# Editing a minibinder against a barstar family protein

A phenylalanine on a target helix, ringed by binder side chains, marks the site where an 80-residue minibinder is modelled against a barstar family protein from Streptomyces goshikiensis. All structures and binding outcomes here are computed predictions, not experimental findings.

Target: MATESNSAWDRVSKAPADSADPYVVAARARLEAWENTLTPEELGSPPFFVAPGAADGIAAKLAGAGFDVKRVDVSRAVSEDGLLEVLGEVLEFPDYYGVNWDAYLDCYADFVVSDSPPVALVLDGLDALKVAGFTEFFSCLHELELVREMVGVLRPIIARRVVNVYVGDF

Starting binder: SSEELRKKLRKIYDEALEKYREMARSGKIDPEEGLKLPREAYEKAMKTIKDYPDEEAGKILMEIYKEFMKKLDEIEKKQQ

The two are predicted to dock like this:
């Protein structure tokens, strides 16, 4: 459920066009700046799947477009818990991070700080999850995509340019 | 059968997509309400696939999910 995001959304969305509120001014400027940060056309629509041989090129294009590219090697993750553990370790989530999707959402939302460039998370070796079965792989993919969407609602609700790129042989 | 599963999953996701289109036609999509539709479809899909072999179910679900997400993305881009 929305909490801080709903209050922030109301403050920005209901403000006059000429508002002098520093929070509103900064949020609108960020939205405008991020509107022109575009994913490469060859990625198409999310979920973005990329073959291993193309990953370096895609990462470079994302960086050139203005994304803060974070590459995470998840090839050792052969289960949902393994994936959550690797993500928490590499992204340096705090010690209180639980190994569950609610905890991941909370920590990842803080990780993609709203006053920085849009984040592009590149997950190398995500296909390793297929060892756990197709259903568990799909569940993880669904949760990753859901978290990506939720971050746009929570931090700040009007700046939703968070990108996930899934690298592997799918 | 694979054909039966495909029909069931396509119905689930087509219904969710139609609700999403309705929401888009009535105005800007409320982010929280927009997230409910994919989540509800996912929950129905996961219940549906329990009766099918894991590999068969996962492959079919992935195909249909990709199509659904592509259509959602197209709708969201038009909201700009």
């Amino acid at each position: 459920m929305a909490t801080e995001s709903n209050s922030a959304w109301d403050r920005v969305s209901k403000a006059p066009a000429d508002s002098a509120d520093p929070y509103v001014v900064a949020a609108r400027a960020r939205l405008e700046a991020w509107e022109n940060t575009l994913t490469p056309e060859e990625l198409g629509s999310p979920p973005f799947f990329v073959a291993p041989g193309a990953a370096d090129g895609i990462a470079a294009k994302l960086a050139g477009a203005g994304f803060d590219v974070k590459r995470v090697d998840v090839s050792r993750a052969v289960s949902e818990d393994g994936l959550l553990e690797v993500l928490g370790e590499v992204l340096e989530f705090p010690d209180y991070y639980g190994v569950n999707w609610d905890a991941y959402l909370d920590c990842y939302a803080d990780f993609v700080v709203s006053d920085s460039p849009p984040v592009a998370l590149v997950l190398d070796g995500l296909d390793a999850l297929k060892v756990a079965g197709f259903t568990e792989f799909f569940s993880c993919l669904h949760e990753l995509e859901l978290v990506r969407e939720m971050v746009g609602v929570l931090r700040p609700i009007i700046a939703r340019r968070v990108v996930n790129v899934y690298v592997g042989d799918f | 059968s694979s054909e039966e599963l495909r029909k069931k999953l396509r119905k689930i996701y087509d219904e969710a997509l139609e609700k999403y289109r309705e929401m888009a036609r009535s105005g800007k999509i409320d982010p929280e309400e927009g997230l409910k539709l994919p989540r509800e479809a996912y929950e129905k899909a996961m219940k549906t696939i329990k009766d099918y072999p894991d590999e068969e179910a996962g492959k079919i679900l992935m195909e249909i999910y990709k199509e659904f997400m592509k259509k959602l993305d197209e709708i969201e881009k038009k909201q700009q």

That phenylalanine is target F138, and the binder faces it with helices 2 and 3. Each mutant is made from the incumbent, the best design so far.

## E32R+D73E

Q: How does E32R+D73E bind compared with the incumbent?

A: Far more weakly, the prediction says, with no reliable pose. Binder E32, on helix 2, only grazes target N6 and V153, whereas D73, on helix 3, hydrogen-bonds to target S45. Glutamate may overreach that partner, though the charge reversal at 32 could also be responsible.

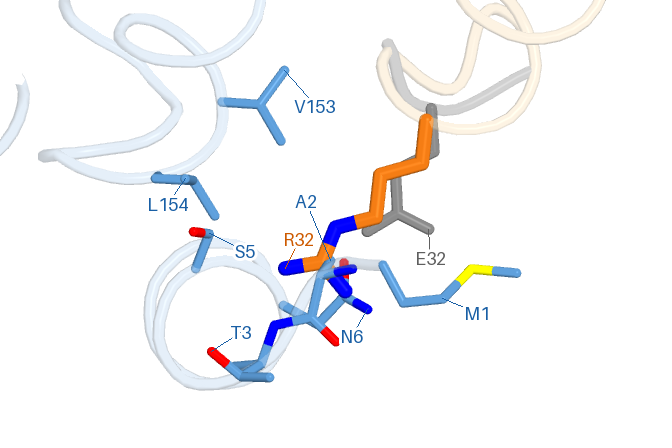
E32R near target N6 and V153, with the old side chain gray, the new one orange and target residues blue. Only one of the repeated predictions is pictured each time, with dashes for its possible hydrogen bonds; the text counts only contacts that most of the models share.

## R39Q+E55Y

Q: Would R39Q+E55Y change binding?

A: Yes, it is predicted to be much weaker, with no dependable placement. Binder R39, on helix 2, skims target H142, E143 and L146; E55, on helix 3, rests on target F134. Glutamine removes a positive charge near an acid and tyrosine adds bulk, but their effects cannot be separated.

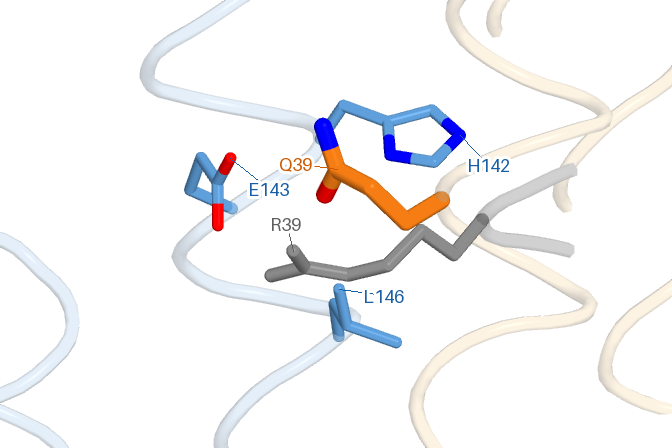
R39Q near target H142, E143 and L146.

## Y42I+Y65F

Q: Does Y42I+Y65F show enhanced affinity?

A: No, predicted affinity is greatly diminished and the pose is uncertain. Binder Y42 lies against target F138, S139 and H142, hydrogen-bonding to S139, while binder Y65 touches target P47 and F138. Both hydroxyls disappear, and branched isoleucine may fit poorly where a flat ring sat.

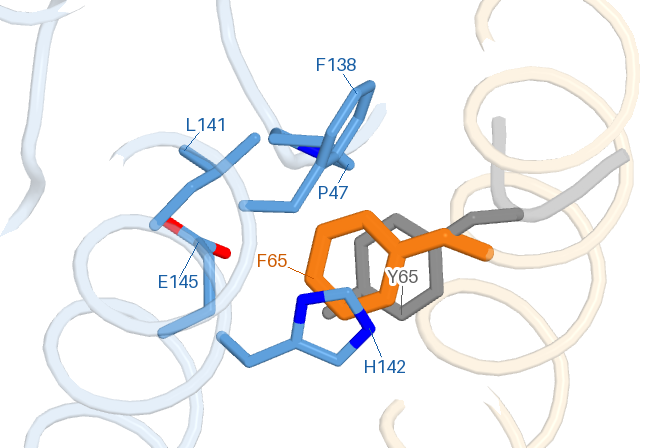
Y65F among target P47, F138 and H142.

## E55V+K59Y

Q: If you tried E55V+K59Y, what would you anticipate?

A: A steep predicted decline, without a settled pose. Both original side chains lean on target F134 from helix 3. Their flexibility may suit that ring better than stiffer replacements, and valine is also a poor helix former.

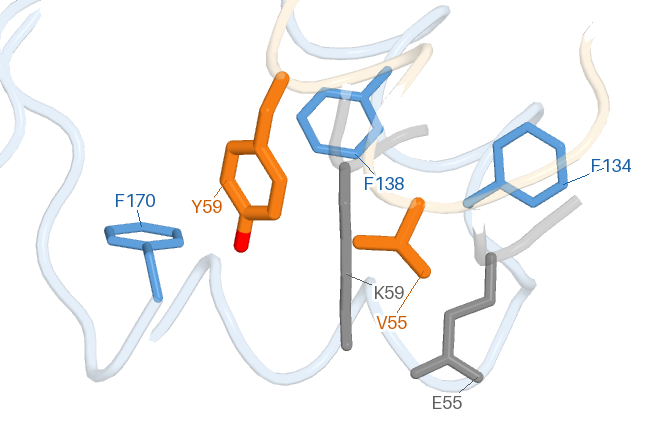
K59Y and E55V beside target F134 and F138.

## R39Y+D54M

Q: Is R39Y+D54M an upgrade?

A: No, it is a large predicted downgrade, with no trustworthy pose. Binder D54 hydrogen-bonds to the backbone of target F134 and T135 and to the T135 side chain. Methionine cannot reproduce this, a likely cost, though tyrosine at the lightly engaged position 39 may contribute.

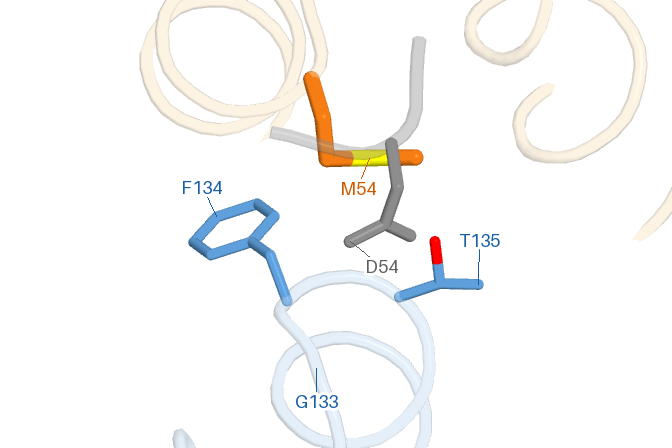
D54M beside target G133, F134 and T135.

## L35I+D54E

Q: Does L35I+D54E leave affinity intact?

A: Predicted affinity actually increases, and this mutant becomes the incumbent. The pose shifts: binder position 35 exchanges target E149 and V153 for L105 and L146, retaining M150, a more hydrophobic setting that should suit isoleucine. E54 keeps a carboxylate bonded to the target F134 backbone but loses the T135 bonds.

Elsewhere, binder I29 reaches target L154, P38 meets target L146, and R39 forms a salt bridge with target D102, while Y65 leaves target P47. Neither edit can claim the gain alone.

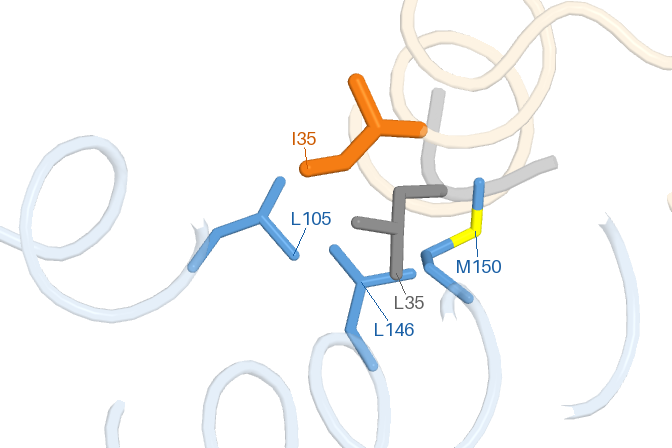
L35I among target L105, L146 and M150.

## L61Q+K70L

Q: Describe how L61Q+K70L binds relative to the incumbent.

A: It is modelled to bind far more weakly, with no convincing pose. Binder L61 nestles against target F134 and F138, where a polar amide is probably unwelcome. The other edit puts a hydrophobic leucine where K70 touches polar target S45, another possible cost.

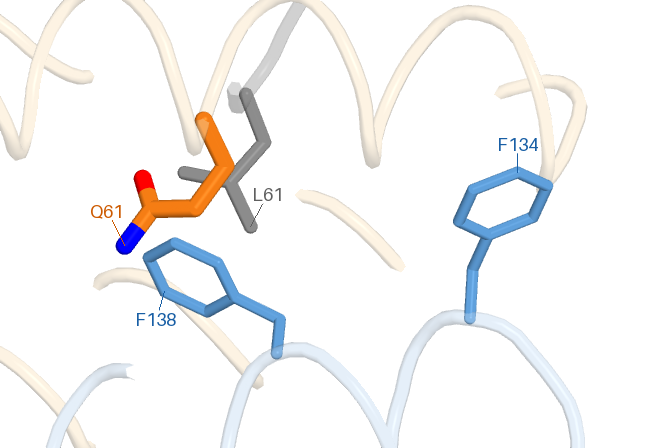
L61Q against target F134 and F138.

## P31Y+K66M

Q: Would P31Y+K66M bind any differently?

A: Yes, more strongly by prediction, and both edits carry forward. Binder P31, on helix 2, hardly reaches target M150; tyrosine spreads across target W9, M150 and L154. On helix 3, methionine keeps lysine's contact with target F49 and adds P47. Although binder Y65 loses target H142, broader nonpolar coverage plausibly explains the gain.

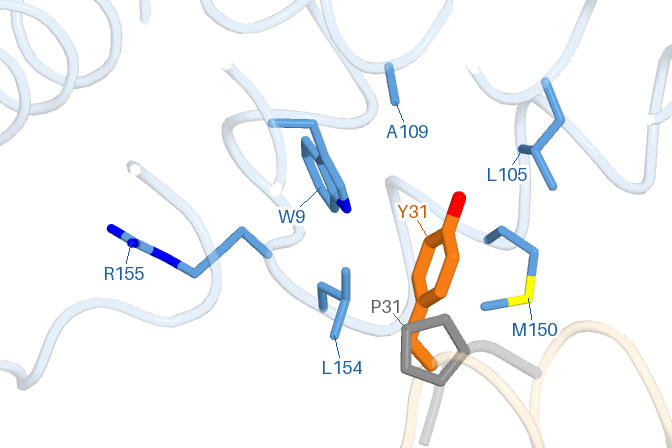
P31Y among target W9, M150 and L154.

## R39G+M66R

Q: Is affinity enhanced in R39G+M66R?

A: No, it is predicted to be comparable, so the incumbent stays. Glycine gives up salt bridges to target D102 and E143 and contact with L146; R66 retains target F49 but not P47. Binder I29 and I35 also lose contacts. Gains may compensate: binder Y31 reaches target V153, Y42 bonds to target S139, and Y65 regains target P47. The salt bridges appear dispensable here.

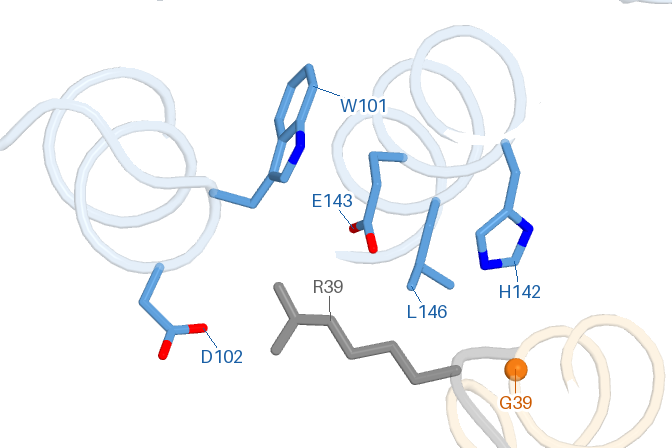
R39G near target D102, H142, E143 and L146.

## Y42L+M62A

Q: What would you expect from Y42L+M62A?

A: A sharp decline in predicted binding, with no reliable placement. Binder M62, on helix 3, sits among target F49, F134, F137, F138 and L141, and alanine probably leaves a cavity. Leucine also removes the binder ring lying against target F138, S139 and H142, so blame is unresolved.

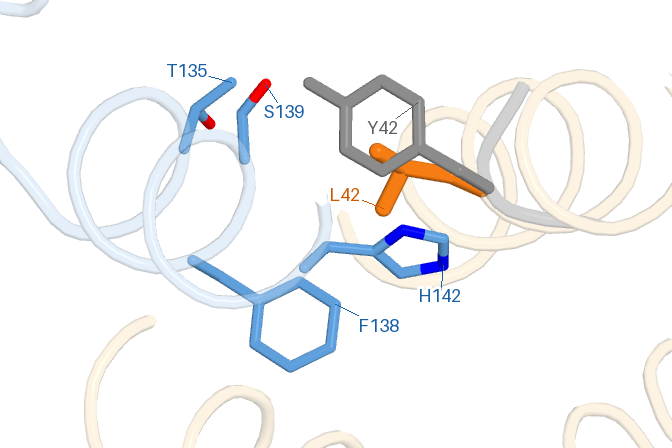
Y42L beside target F138, S139 and H142.

## Y31P+E76I

Q: Is Y31P+E76I an upgrade on the incumbent?

A: No, it is a predicted sideways move and is not kept. Proline retains target L154 but loses W9 and M150, and binder D73 lets go of target S45. Isoleucine removes binder E76's negative charge near target E149 while scarcely touching it. Relieved repulsion may offset the losses, or those contacts may matter little.

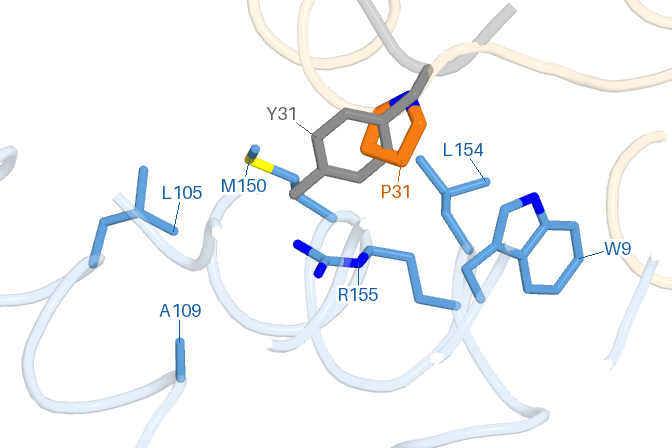
Y31P near target W9, M150 and L154.

## L61M+D73S

Q: Does affinity survive L61M+D73S intact?

A: No, computed affinity drops steeply and no clear pose emerges. Methionine stays hydrophobic but may not match leucine's shape against target F134 and F138. Serine shortens binder D73, which bonds to target S45 and touches P46. Since the previous mutant tolerates losing that bond, its loss alone is an incomplete explanation.

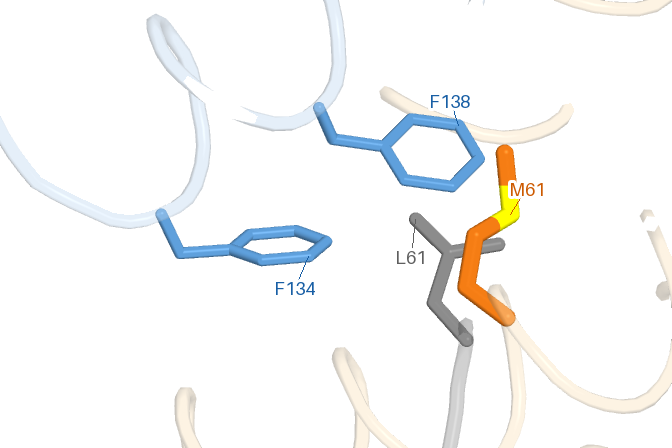
L61M against target F134 and F138.

## P38I+M62Q

Q: How does binding of P38I+M62Q compare with the incumbent's?

A: It is predicted to be far weaker, with an unresolved pose. Glutamine is close to methionine in size but brings an amide to the hydrophobic cluster around target F49, F138 and L141, a likely penalty. Isoleucine also replaces binder P38 against target L146, with unknown effect.

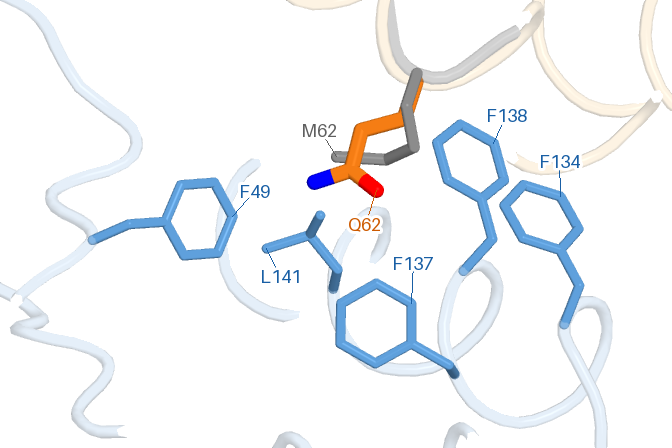
M62Q among target F49, F134, F137, F138 and L141.

## P38K+Y42H

Q: Would P38K+Y42H alter binding?

A: Yes, it is expected to be stronger, making this the incumbent. K38 keeps contact with target L146 and adds a salt bridge to E149, so both its carbon chain and its charge find partners. H42 preserves a flat ring against target F138, S139 and H142.

The pose shifts: binder Y31 gains target V153, E54 bonds to the target T135 backbone, and Y65 regains target P47. Binder I29, I35 and R39 lose target L154, L105 and D102, respectively. Credit belongs to the pair.

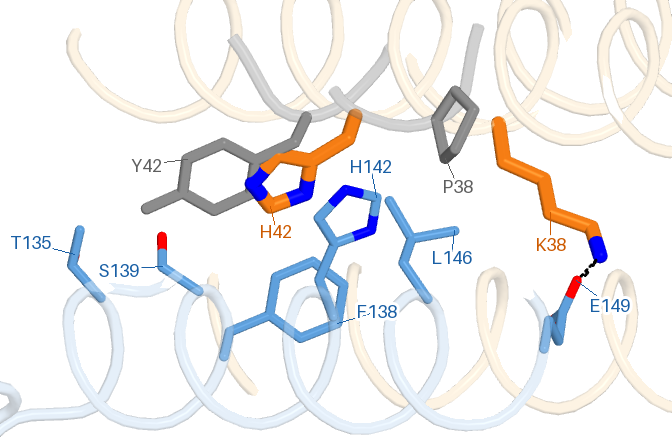
Y42H and P38K along target F138, S139, H142, L146 and E149.

## E32P+R39D

Q: Does E32P+R39D enhance affinity?

A: No, predicted affinity is heavily diminished, with no credible pose, and the incumbent stands. Binder E32 has no steady target contact, but proline could distort helix 2. Aspartate replaces R39, which rests on target L146, and may be repelled by nearby target acids.

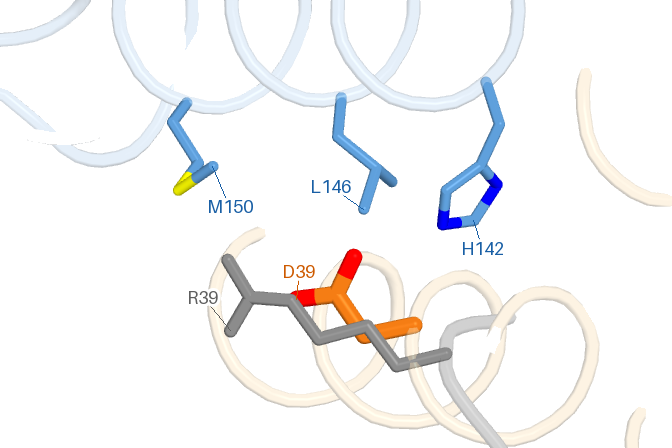
R39D near target H142, L146 and M150.

## What the target wants

The best design carries P31Y+L35I+P38K+Y42H+D54E+K66M. It is predicted to bind far better than the start, with a confidently modelled interface.

Final binder: SSEELRKKLRKIYDEALEKYREMARSGKIDYEEGIKLKREAHEKAMKTIKDYPEEEAGKILMEIYMEFMKKLDEIEKKQQ

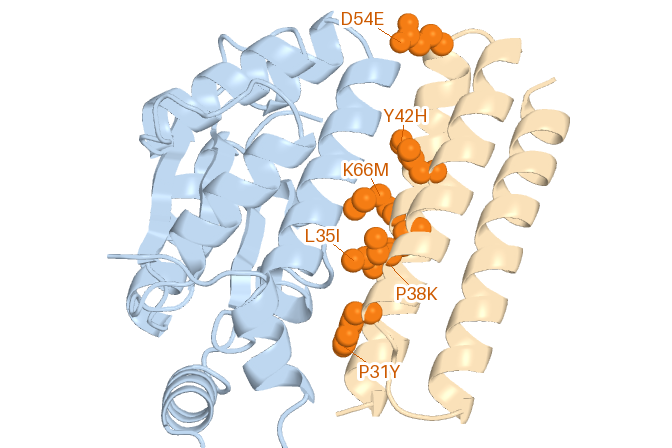
The final complex, with the target pale blue, the binder pale orange and side chains that differ from the start as orange spheres.

The predictions favor a hydrophobic center: binder L61, M62 and Y65 against target F138 and its neighbors, with M46 and I49 alongside and M66 and M69 covering target P47. They also favor a ring at binder 42, a carboxylate at 54 for the target F134 and T135 backbone, isoleucine at 35 against target L146 and M150, and lysine at 38 facing target E149. Binder positions 31, 39 and 66 allow some variation.

They disfavor mutants that shrink M62, put amides at 61 or 62, make 42 aliphatic or remove the acid at 54. Those replacing E32, E55 or D73 also fare badly. Because every edit comes paired with another, these preferences remain inferences.